Client: The target is the plasmid stabilization system protein from the Microgenomates group, possibly a single domain of it.

Target sequence: MIKKFYYSSQFEKNFSKLEKNLRTEAIEELNSFAENPEQTHYRIHPLRKKFSGWFSMTISPDLLIIFKFTKADHSAVLVHNIGTHEIYLN

Starting nanobody, numbered sequentially along the chain: EVQLVESGGGLVQPGGSLRLSCAASGFTFSIYLIAWFRQAPGKEREGVSGIQTILGSTYYADSVKGRFTISSDNAKNTVYLQMNSLRPEDTAVYYCARLFLNFGRGLRTEDADYWGKGTLVTVSS

Modelled complex:
Amino acid sequence: MIKKFYYSSQFEKNFSKLEKNLRTEAIEELNSFAENPEQTHYRIHPLRKKFSGWFSMTISPDLLIIFKFTKADHSAVLVHNIGTHEIYLN
Amino acid sequence: EVQLVESGGGLVQPGGSLRLSCAASGFTFSIYLIAWFRQAPGKEREGVSGIQTILGSTYYADSVKGRFTISSDNAKNTVYLQMNSLRPEDTAVYYCARLFLNFGRGLRTEDADYWGKGTLVTVSS
Repeated sequence: MIKKFYYSSQFEKNFSKLEKNLRTEAIEELNSFAENPEQTHYRIHPLRKKFSGWFSMTISPDLLIIFKFTKADHSAVLVHNIGTHEIYLN
Repeated sequence: EVQLVESGGGLVQPGGSLRLSCAASGFTFSIYLIAWFRQAPGKEREGVSGIQTILGSTYYADSVKGRFTISSDNAKNTVYLQMNSLRPEDTAVYYCARLFLNFGRGLRTEDADYWGKGTLVTVSS
């Protein structure tokens, strides 16, 4: 179970630019991930190369979140960014 | 800067009602949970009620269920706590807090990263 999320300033900035339906979907998926990570597992993929150690979570076909675990027991998450596949360029 | 400003506290007789307001600024309101905690003299701060602002899901402590109602006005970045059927044991300083994430039935002080200064509610017997 995830006990805590930390949101980066980059995430908050990009989240606030989204239309309401996408903001709602993103929060719903984060809540589902926190309550039952097993049920959201298929939306989560480890990233490679310069994002090694990070994960993506697919919210919709063109929207994903990049995050990492900040505790060894996976109880805390840093939510780094949200957006299209362009966010891999940073 | 993150700010949470409580208002609406006061003196009320048992059985009366008060409405507390928490005006939020300096952050993206829709990401967070906003919750009310209270602290009575000689007691630890305890969770009262919370709302996830964009989803509308709510939490109530057992001691206030059926008497208190939490709501939000997202256009005003404001959370309200309607307190009905007040009892002397509801006397406390009420604090508004911002929480990262809290699902299910619990509100814990360690999950809050910003607090208001509080508003005093006194229910005189």

Consultant: Every structure and binding outcome here is computed by a prediction model, and none is measured.

Client: The nanobody's Ile54, in CDR2, rests on the target's helical residues Arg23, Thr24 and Ile27. Is predicted binding better after mutating isoleucine 54 to serine, or not?

Consultant: Not. It's far worse, with no reliable binding pose. Serine is probably too small and polar to cover target Ile27 and the stem of Arg23.

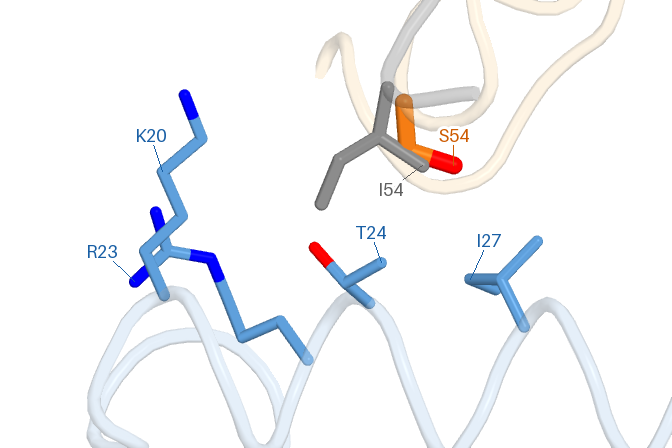
Isoleucine 54 to serine, overlaid on the earlier pose, with the old side chain gray, the new one orange and target Lys20, Arg23, Thr24 and Ile27 blue. These views use one predicted model apiece and draw its polar contacts as dashes; the text counts only contacts that most of the models share.

Client: The next mutant combines isoleucine 54 to serine with leucine 33 to alanine, glutamine 52 to asparagine and glycine 104 to proline. Leu33 has no steady contact, Gln52 grazes target Ile27, and Gly104 grazes Glu35. Is this predicted to harm or help the complex?

Consultant: Harm it, greatly. The model cannot place it confidently. Ser54 alone did that, so we learn little about the other mutations.

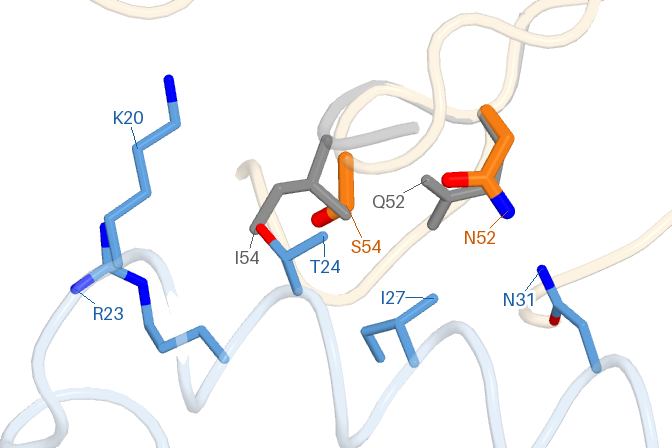
Isoleucine 54 to serine and glutamine 52 to asparagine, overlaid on the earlier pose near target Arg23, Ile27 and Asn31.

Client: What is the expected effect of threonine 28 to phenylalanine, isoleucine 54 to leucine, phenylalanine 103 to tryptophan and arginine 108 to threonine? Thr28 lies against target Phe15, Phe103 brushes Asn31 and Glu35, and Arg108 has no lasting contact.

Consultant: Expected to diminish binding, and the pose is uncertain. The larger rings might crowd the interface, but no mutation is isolated.

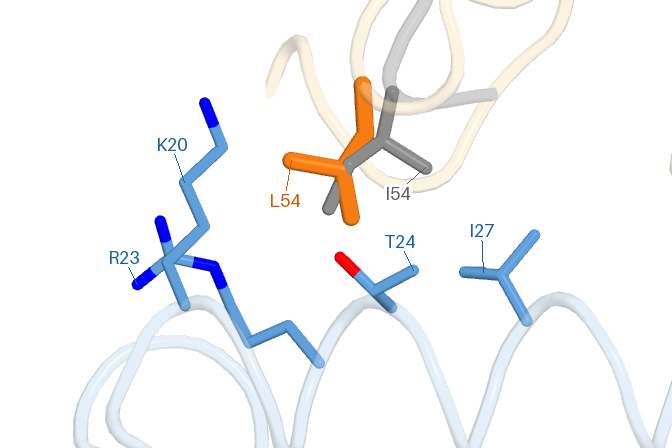
Isoleucine 54 to leucine beside target Lys20, Arg23, Thr24 and Ile27.

Client: In CDR1, Ile31 nestles among target Tyr7, Phe11, Glu12 and Phe15. Leu55 covers Ile27 and Glu28, Leu101 skims Ile2, Lys3, Phe5 and Ala34, and Asp111 makes no steady contact. Is predicted binding better after isoleucine 31 to threonine, leucine 55 to isoleucine, leucine 101 to proline and aspartate 111 to serine?

Consultant: No, much worse, without a dependable pose. Threonine may suit that aromatic patch poorly, and proline could distort CDR3.

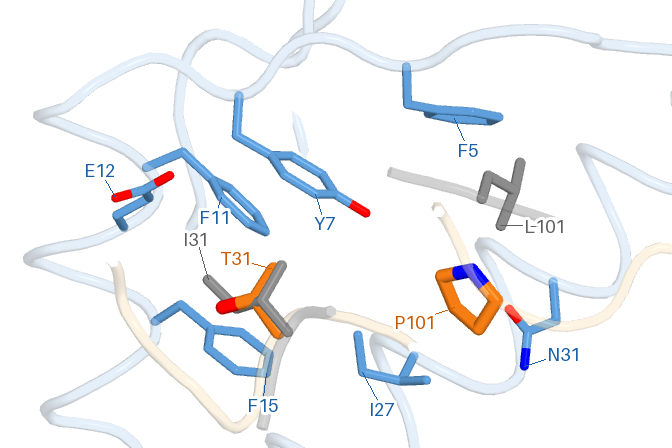
Isoleucine 31 to threonine and leucine 101 to proline near target Phe5, Tyr7, Phe11 and Phe15.

Client: Tyr32 lies on target Tyr7 and Glu12, hydrogen bonding to the latter. Phe100, in CDR3, lies along the strand at Lys4, Phe5 and Tyr7. Are tyrosine 32 to serine, leucine 55 to tyrosine, phenylalanine 100 to tryptophan and leucine 101 to phenylalanine harmful or helpful?

Consultant: Very harmful in the prediction, which finds no convincing complex. Serine lacks tyrosine's ring and reach, making it one suspect.

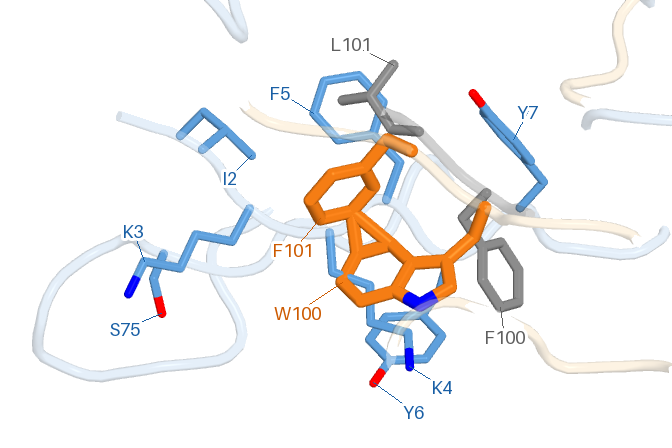
Phenylalanine 100 to tryptophan and leucine 101 to phenylalanine, overlaid on the earlier pose beside target Lys4, Phe5 and Tyr7.

Client: Ser30 lightly touches target Phe15, Arg23 and Ile27. What should I expect from threonine 28 to leucine, serine 30 to tryptophan, phenylalanine 100 to methionine and leucine 101 to tryptophan?

Consultant: Sharply diminished predicted binding, with no trustworthy pose. The tryptophans may not fit, or the strand may need a ring at 100.

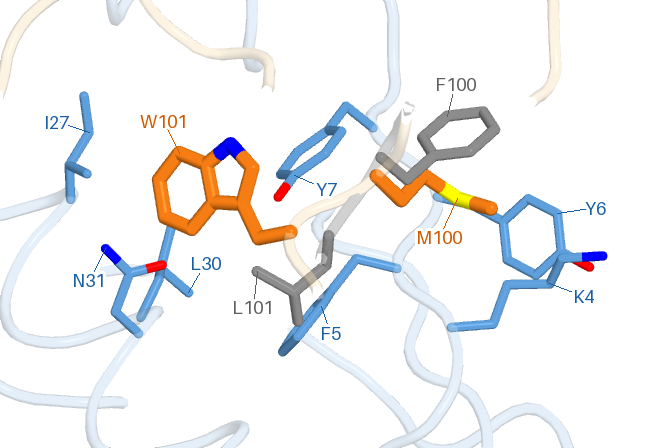
Leucine 101 to tryptophan and phenylalanine 100 to methionine near target Phe5, Tyr7 and Leu30.

Client: Phe29 has no steady target contact. Is predicted binding better after phenylalanine 29 to valine, isoleucine 54 to glutamate, phenylalanine 103 to arginine and arginine 108 to serine?

Consultant: Not better; about unchanged, so the starting design stays. Glu54 lies against target Phe15, Arg23 and Ile27 and forms a salt bridge with Arg23, which may compensate for its lower hydrophobicity. Arg103 only grazes Lys3 and Glu35, Val29 and Ser108 stay clear, and Phe100 loses Tyr7.

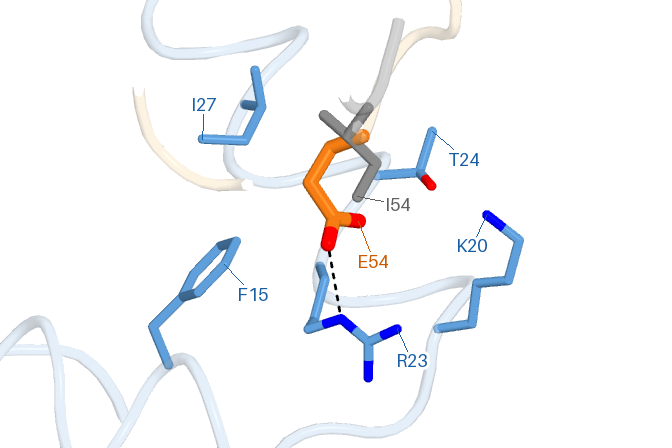
Isoleucine 54 to glutamate among target Phe15, Arg23 and Ile27.

Client: Is phenylalanine 100 to tryptophan alone, against target Lys4, Phe5 and Tyr7, harmful or helpful?

Consultant: Helpful, as predicted, and this becomes the current lead. Trp100 covers target Lys3, Lys4 and Phe5 and hydrogen bonds to the Lys3 backbone, while Leu101 gains target Leu30. Tryptophan's broader ring and NH donor, which phenylalanine lacks, probably suit this stretch of chain.

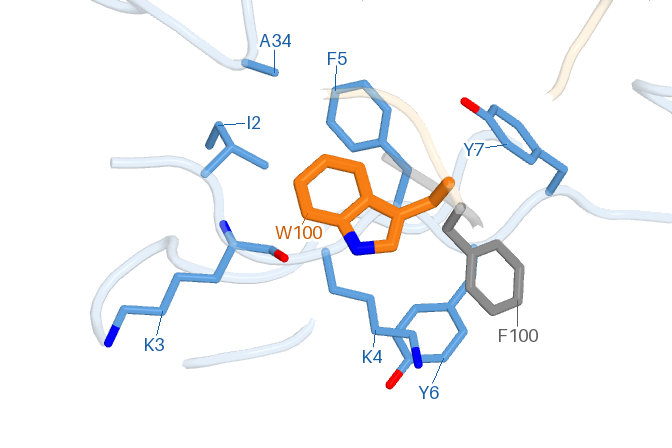
Phenylalanine 100 to tryptophan beside target Lys3, Lys4 and Phe5.

Client: On that lead, what is the expected effect of glutamine 52 to asparagine, isoleucine 54 to serine, tryptophan 100 to phenylalanine and glycine 104 to proline? Gly104 now has no steady contact; the rest sit as described.

Consultant: Expected to diminish binding greatly, leaving no credible pose. It reverses the tryptophan gain and includes Ser54, which probably suffices to explain the loss.

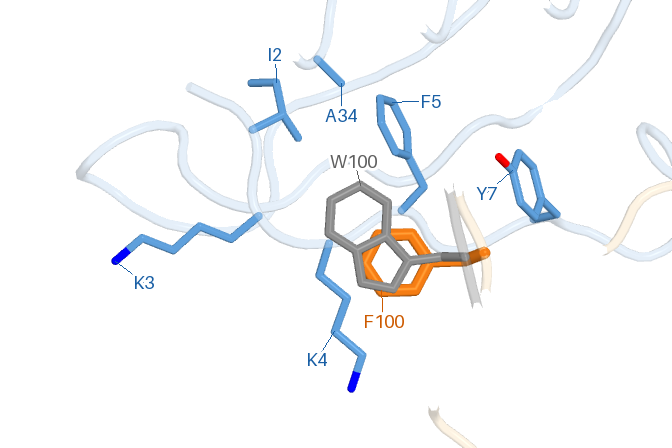
Tryptophan 100 to phenylalanine near target Lys3, Lys4 and Phe5.

Client: The lead's Leu101 contacts target Phe5, Leu30 and Asn31, and Ile54 still covers Arg23, Thr24 and Ile27. Is predicted binding better after isoleucine 54 to leucine, leucine 101 to methionine and glycine 104 to proline?

Consultant: Better, yes, and all three carry forward. Leu54 meets target Lys20, Arg23 and Ile27, Met101 meets Ala34, and Pro104 meets Glu35. The nanobody's Asp113 gains a salt bridge with Lys4, though Trp100 loses its Lys3 hydrogen bond and Arg105 leaves Lys3. Leucine's reach or proline's stiffness may help, but the credit cannot be divided.

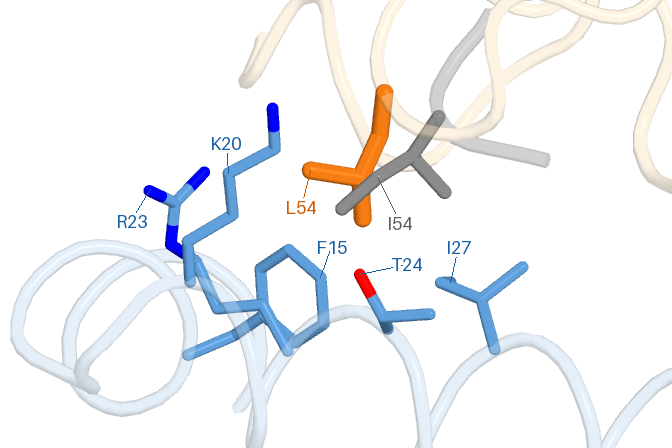
Isoleucine 54 to leucine among target Lys20, Arg23 and Ile27.

Client: Leu55 now rests on target Ile27. Is leucine 55 to tyrosine harmful or helpful?

Consultant: Predicted to be harmful. Tyr55 contacts target Thr24 and Ile27 and hydrogen bonds to Asn31, so the contacts don't explain the loss. An added hydrogen bond is no guarantee of improvement.

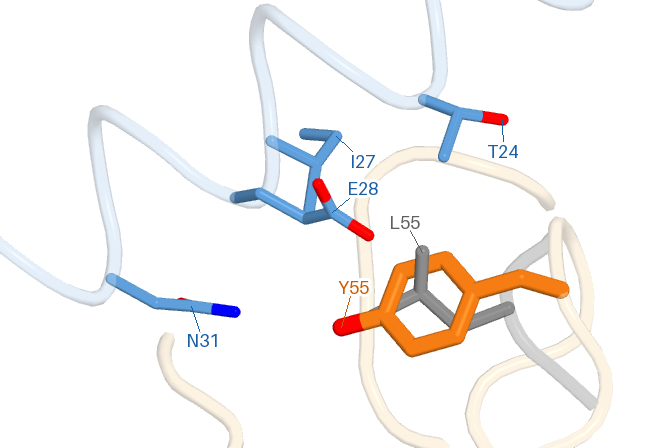
Leucine 55 to tyrosine beside target Thr24, Ile27 and Asn31.

Client: The lead's Trp100 covers target Lys3, Lys4, Phe5 and Ala34, with a backbone hydrogen bond to Tyr7. Ile31 remains in its aromatic patch and Leu54 on the helix. What is expected of isoleucine 31 to threonine, leucine 54 to glutamate and tryptophan 100 to phenylalanine?

Consultant: A large drop in predicted binding, with no settled pose. Glu54 and Phe100 were tolerated together earlier, so suspicion falls on Thr31, though the background differs.

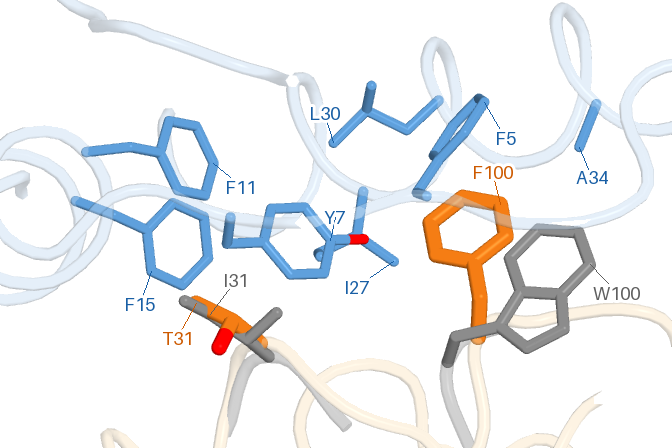
Tryptophan 100 to phenylalanine and isoleucine 31 to threonine near target Phe5, Tyr7, Phe11 and Phe15.

Client: Thr28 touches target Glu12 and Phe15, hydrogen bonding to Glu12 through both backbone and side chain. Met101 sits on Ala34, and Phe103 has no steady partner. Is predicted binding better after threonine 28 to valine, tryptophan 100 to phenylalanine, methionine 101 to leucine and phenylalanine 103 to leucine?

Consultant: Yes, and this is now the current lead. Val28 keeps the backbone bond and touches target Glu12 and Ser16. Phe100 takes Lys4 and Tyr6, Leu101 takes Lys3, Lys4 and Phe5, and Leu103 reaches Asn31 and Glu35. Leu55 regains Glu28, while Pro104 leaves Glu35 and the Asp113 salt bridge goes. Leu101 may be filling in for the tryptophan.

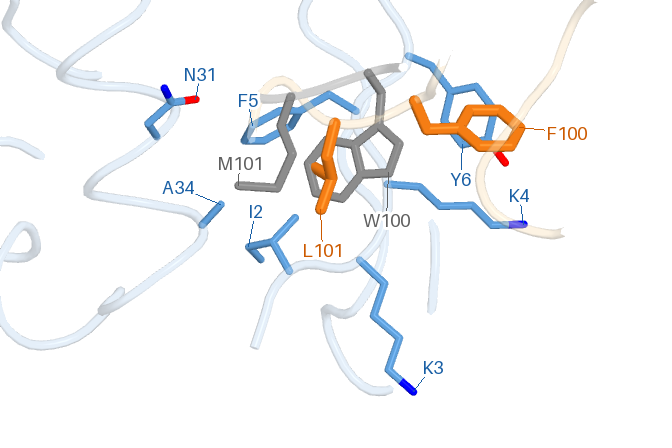
Tryptophan 100 to phenylalanine and methionine 101 to leucine beside target Lys3, Lys4, Phe5 and Tyr6.

Client: From those contacts, is it harmful or helpful to return valine 28 to threonine, phenylalanine 100 to tryptophan and leucine 101 to methionine?

Consultant: Harmful, the model predicts. Thr28 regains its side-chain bond to target Glu12 and Trp100 its earlier contacts. Leu55 gains Thr24 and the Asp113 salt bridge returns, but Met101 only brushes Asn31 and Leu54 loses Ile27. That lost packing may outweigh the polar gains, and Leu103 evidently cannot sustain the improvement alone.

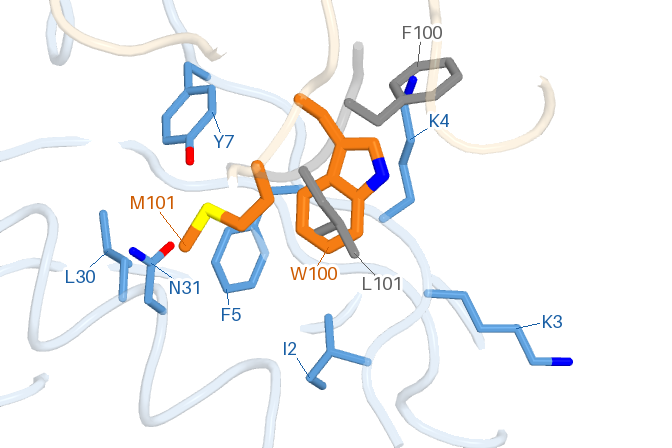
Phenylalanine 100 to tryptophan and leucine 101 to methionine near target Lys4, Phe5, Tyr7 and Asn31.

Client: Back on the current lead, Gln52 grazes target Ile27, Leu55 covers Ile27 and Glu28, Leu101 lies along Lys3 to Phe5, and Leu103 meets Asn31 and Glu35. What is the expected effect of glutamine 52 to leucine, leucine 55 to isoleucine, leucine 101 to aspartate and leucine 103 to histidine?

Consultant: Expected to weaken binding severely; no firm pose emerges. Burying aspartate against target Phe5 could be costly despite the nearby lysines, though the other mutations may contribute.

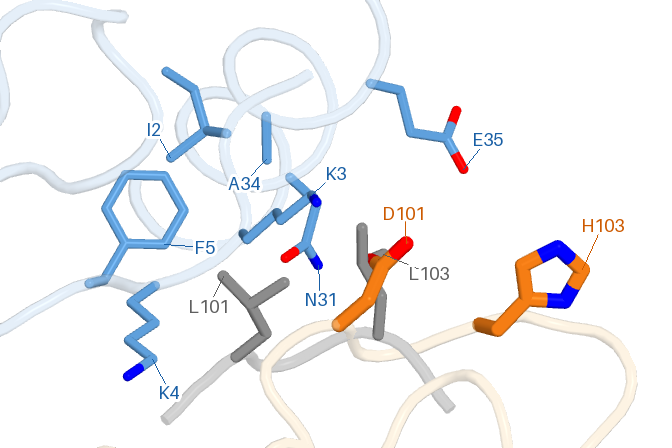
Leucine 101 to aspartate and leucine 103 to histidine near target Lys3, Phe5, Asn31 and Glu35.

Client: Leu33 still has no steady contact, and Phe100 touches target Lys4 and Tyr6. Is predicted binding better after leucine 33 to proline, phenylalanine 100 to tryptophan, leucine 101 to methionine and leucine 103 to phenylalanine?

Consultant: Better, yes, so it becomes the current lead. Trp100 spans target Ile2 to Phe5 plus Ala34 and hydrogen bonds to the Lys3 backbone. Met101 lies on Ala34 and Glu35. Val28 gains Phe15, Leu55 gains Thr24 and Asn102 gains Asn31. Pro33 and Phe103 have no steady contact, so proline might act by shaping CDR1. The Trp100 and Met101 pair just featured in a weaker mutant, so its value seems to depend on context.

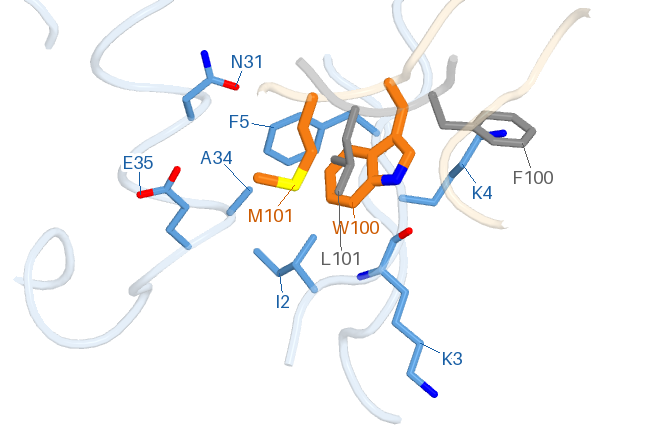
Phenylalanine 100 to tryptophan and leucine 101 to methionine beside target Lys3, Phe5, Ala34 and Glu35.

Client: Val28 now touches target Glu12, Phe15 and Ser16, Tyr32 still holds Tyr7 and Glu12, and Leu55 covers Thr24, Ile27 and Glu28. Are valine 28 to leucine, tyrosine 32 to lysine, leucine 55 to glutamine and tryptophan 100 to methionine harmful or helpful?

Consultant: Strongly harmful by prediction, and the pose becomes unreliable. Losing the rings at both 32 and 100 is a plausible cause.

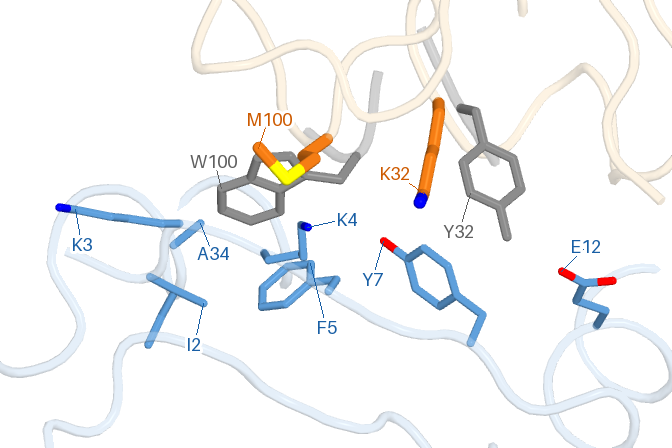
Tryptophan 100 to methionine and tyrosine 32 to lysine near target Lys3, Phe5, Tyr7 and Glu12.

Client: Phe27 of the nanobody skims target Glu12, Asp113 skims Lys4, and Leu54 covers Lys20, Arg23, Thr24 and Ile27. What is expected of phenylalanine 27 to tryptophan, isoleucine 31 to methionine, leucine 54 to valine and aspartate 113 to glutamate?

Consultant: Diminished predicted binding. Met31 keeps isoleucine's partners, Glu113 forms a salt bridge with target Lys4, and Ser30 hydrogen bonds to Arg23. However, Trp27 has no steady contact, Val54 misses Lys20, and Tyr32 loses Glu12 entirely. Those losses probably outweigh the gains.

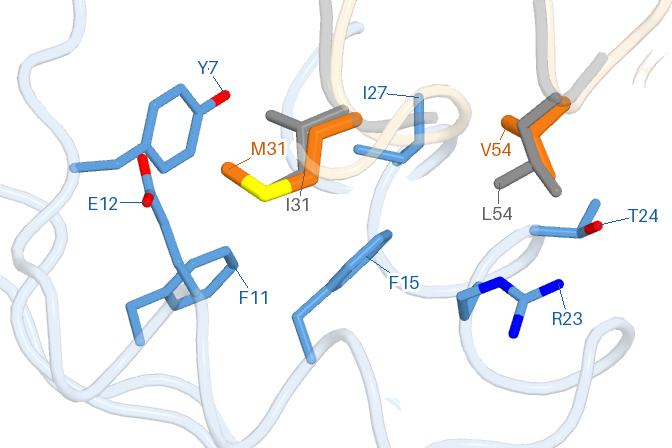
Isoleucine 31 to methionine and leucine 54 to valine near target Tyr7, Phe15, Arg23 and Ile27.

Client: The lead's Pro104 rests on target Glu35, with Val28, Ser30 and Ile31 around Phe15. Is predicted binding better after valine 28 to arginine, serine 30 to leucine, isoleucine 31 to leucine and proline 104 to asparagine?

Consultant: No, far worse, with no dependable complex. Larger or differently branched side chains may disturb the fit of CDR1, though none is isolated.

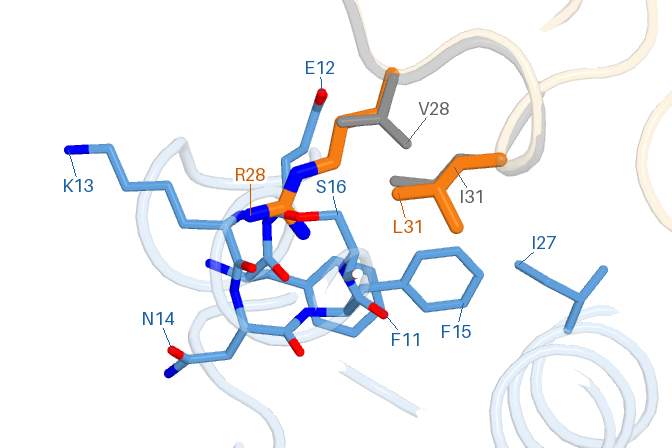
Isoleucine 31 to leucine and valine 28 to arginine, overlaid on the earlier pose near target Phe11, Glu12, Phe15 and Ser16.

Client: Which design is best overall?

Consultant: The current lead, carrying Val28, Pro33, Leu54, Trp100, Met101 and Pro104. It is predicted to bind far better than the start, with a confidently modelled interface.

Final sequence: EVQLVESGGGLVQPGGSLRLSCAASGFVFSIYPIAWFRQAPGKEREGVSGIQTLLGSTYYADSVKGRFTISSDNAKNTVYLQMNSLRPEDTAVYYCARLWMNFPRGLRTEDADYWGKGTLVTVSS

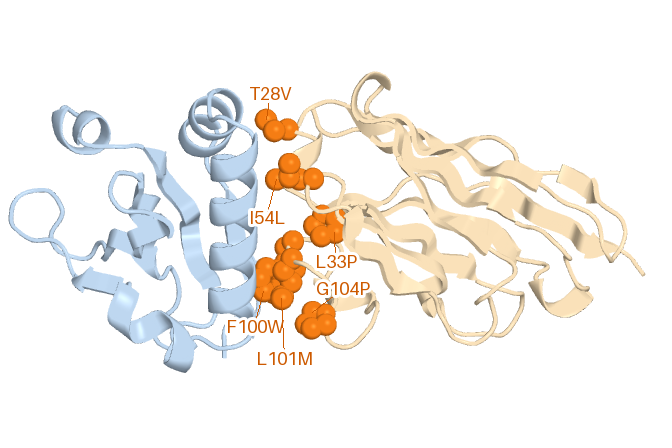
The final complex, with the target pale blue, the nanobody pale orange and side chains that differ from the start as orange spheres.

Client: What does this target want from a binder?

Consultant: In CDR1, the predictions favor Ile31 against target Tyr7, Phe11 and Phe15, Tyr32 hydrogen bonding to Glu12, and a compact residue such as valine at 28. In CDR2, they favor leucines at 54 and 55 over the helix around target Ile27. In CDR3, they favor an aromatic at 100 along target Lys3 to Phe5, with tryptophan winning the only isolated comparison. Leucine or methionine suits 101, while Asn102 and Pro104 meet target Asn31 and Glu35.

The clearest things to avoid are serine at 54 and tyrosine at 55, each predicted to hurt alone. More tentatively, avoid bulk at 28 and 30, polar residues at 31, aspartate at 101, and losing the rings at 32 or 100. Overall, the predictions favor well-fitted hydrophobic packing over simply adding hydrogen bonds or salt bridges.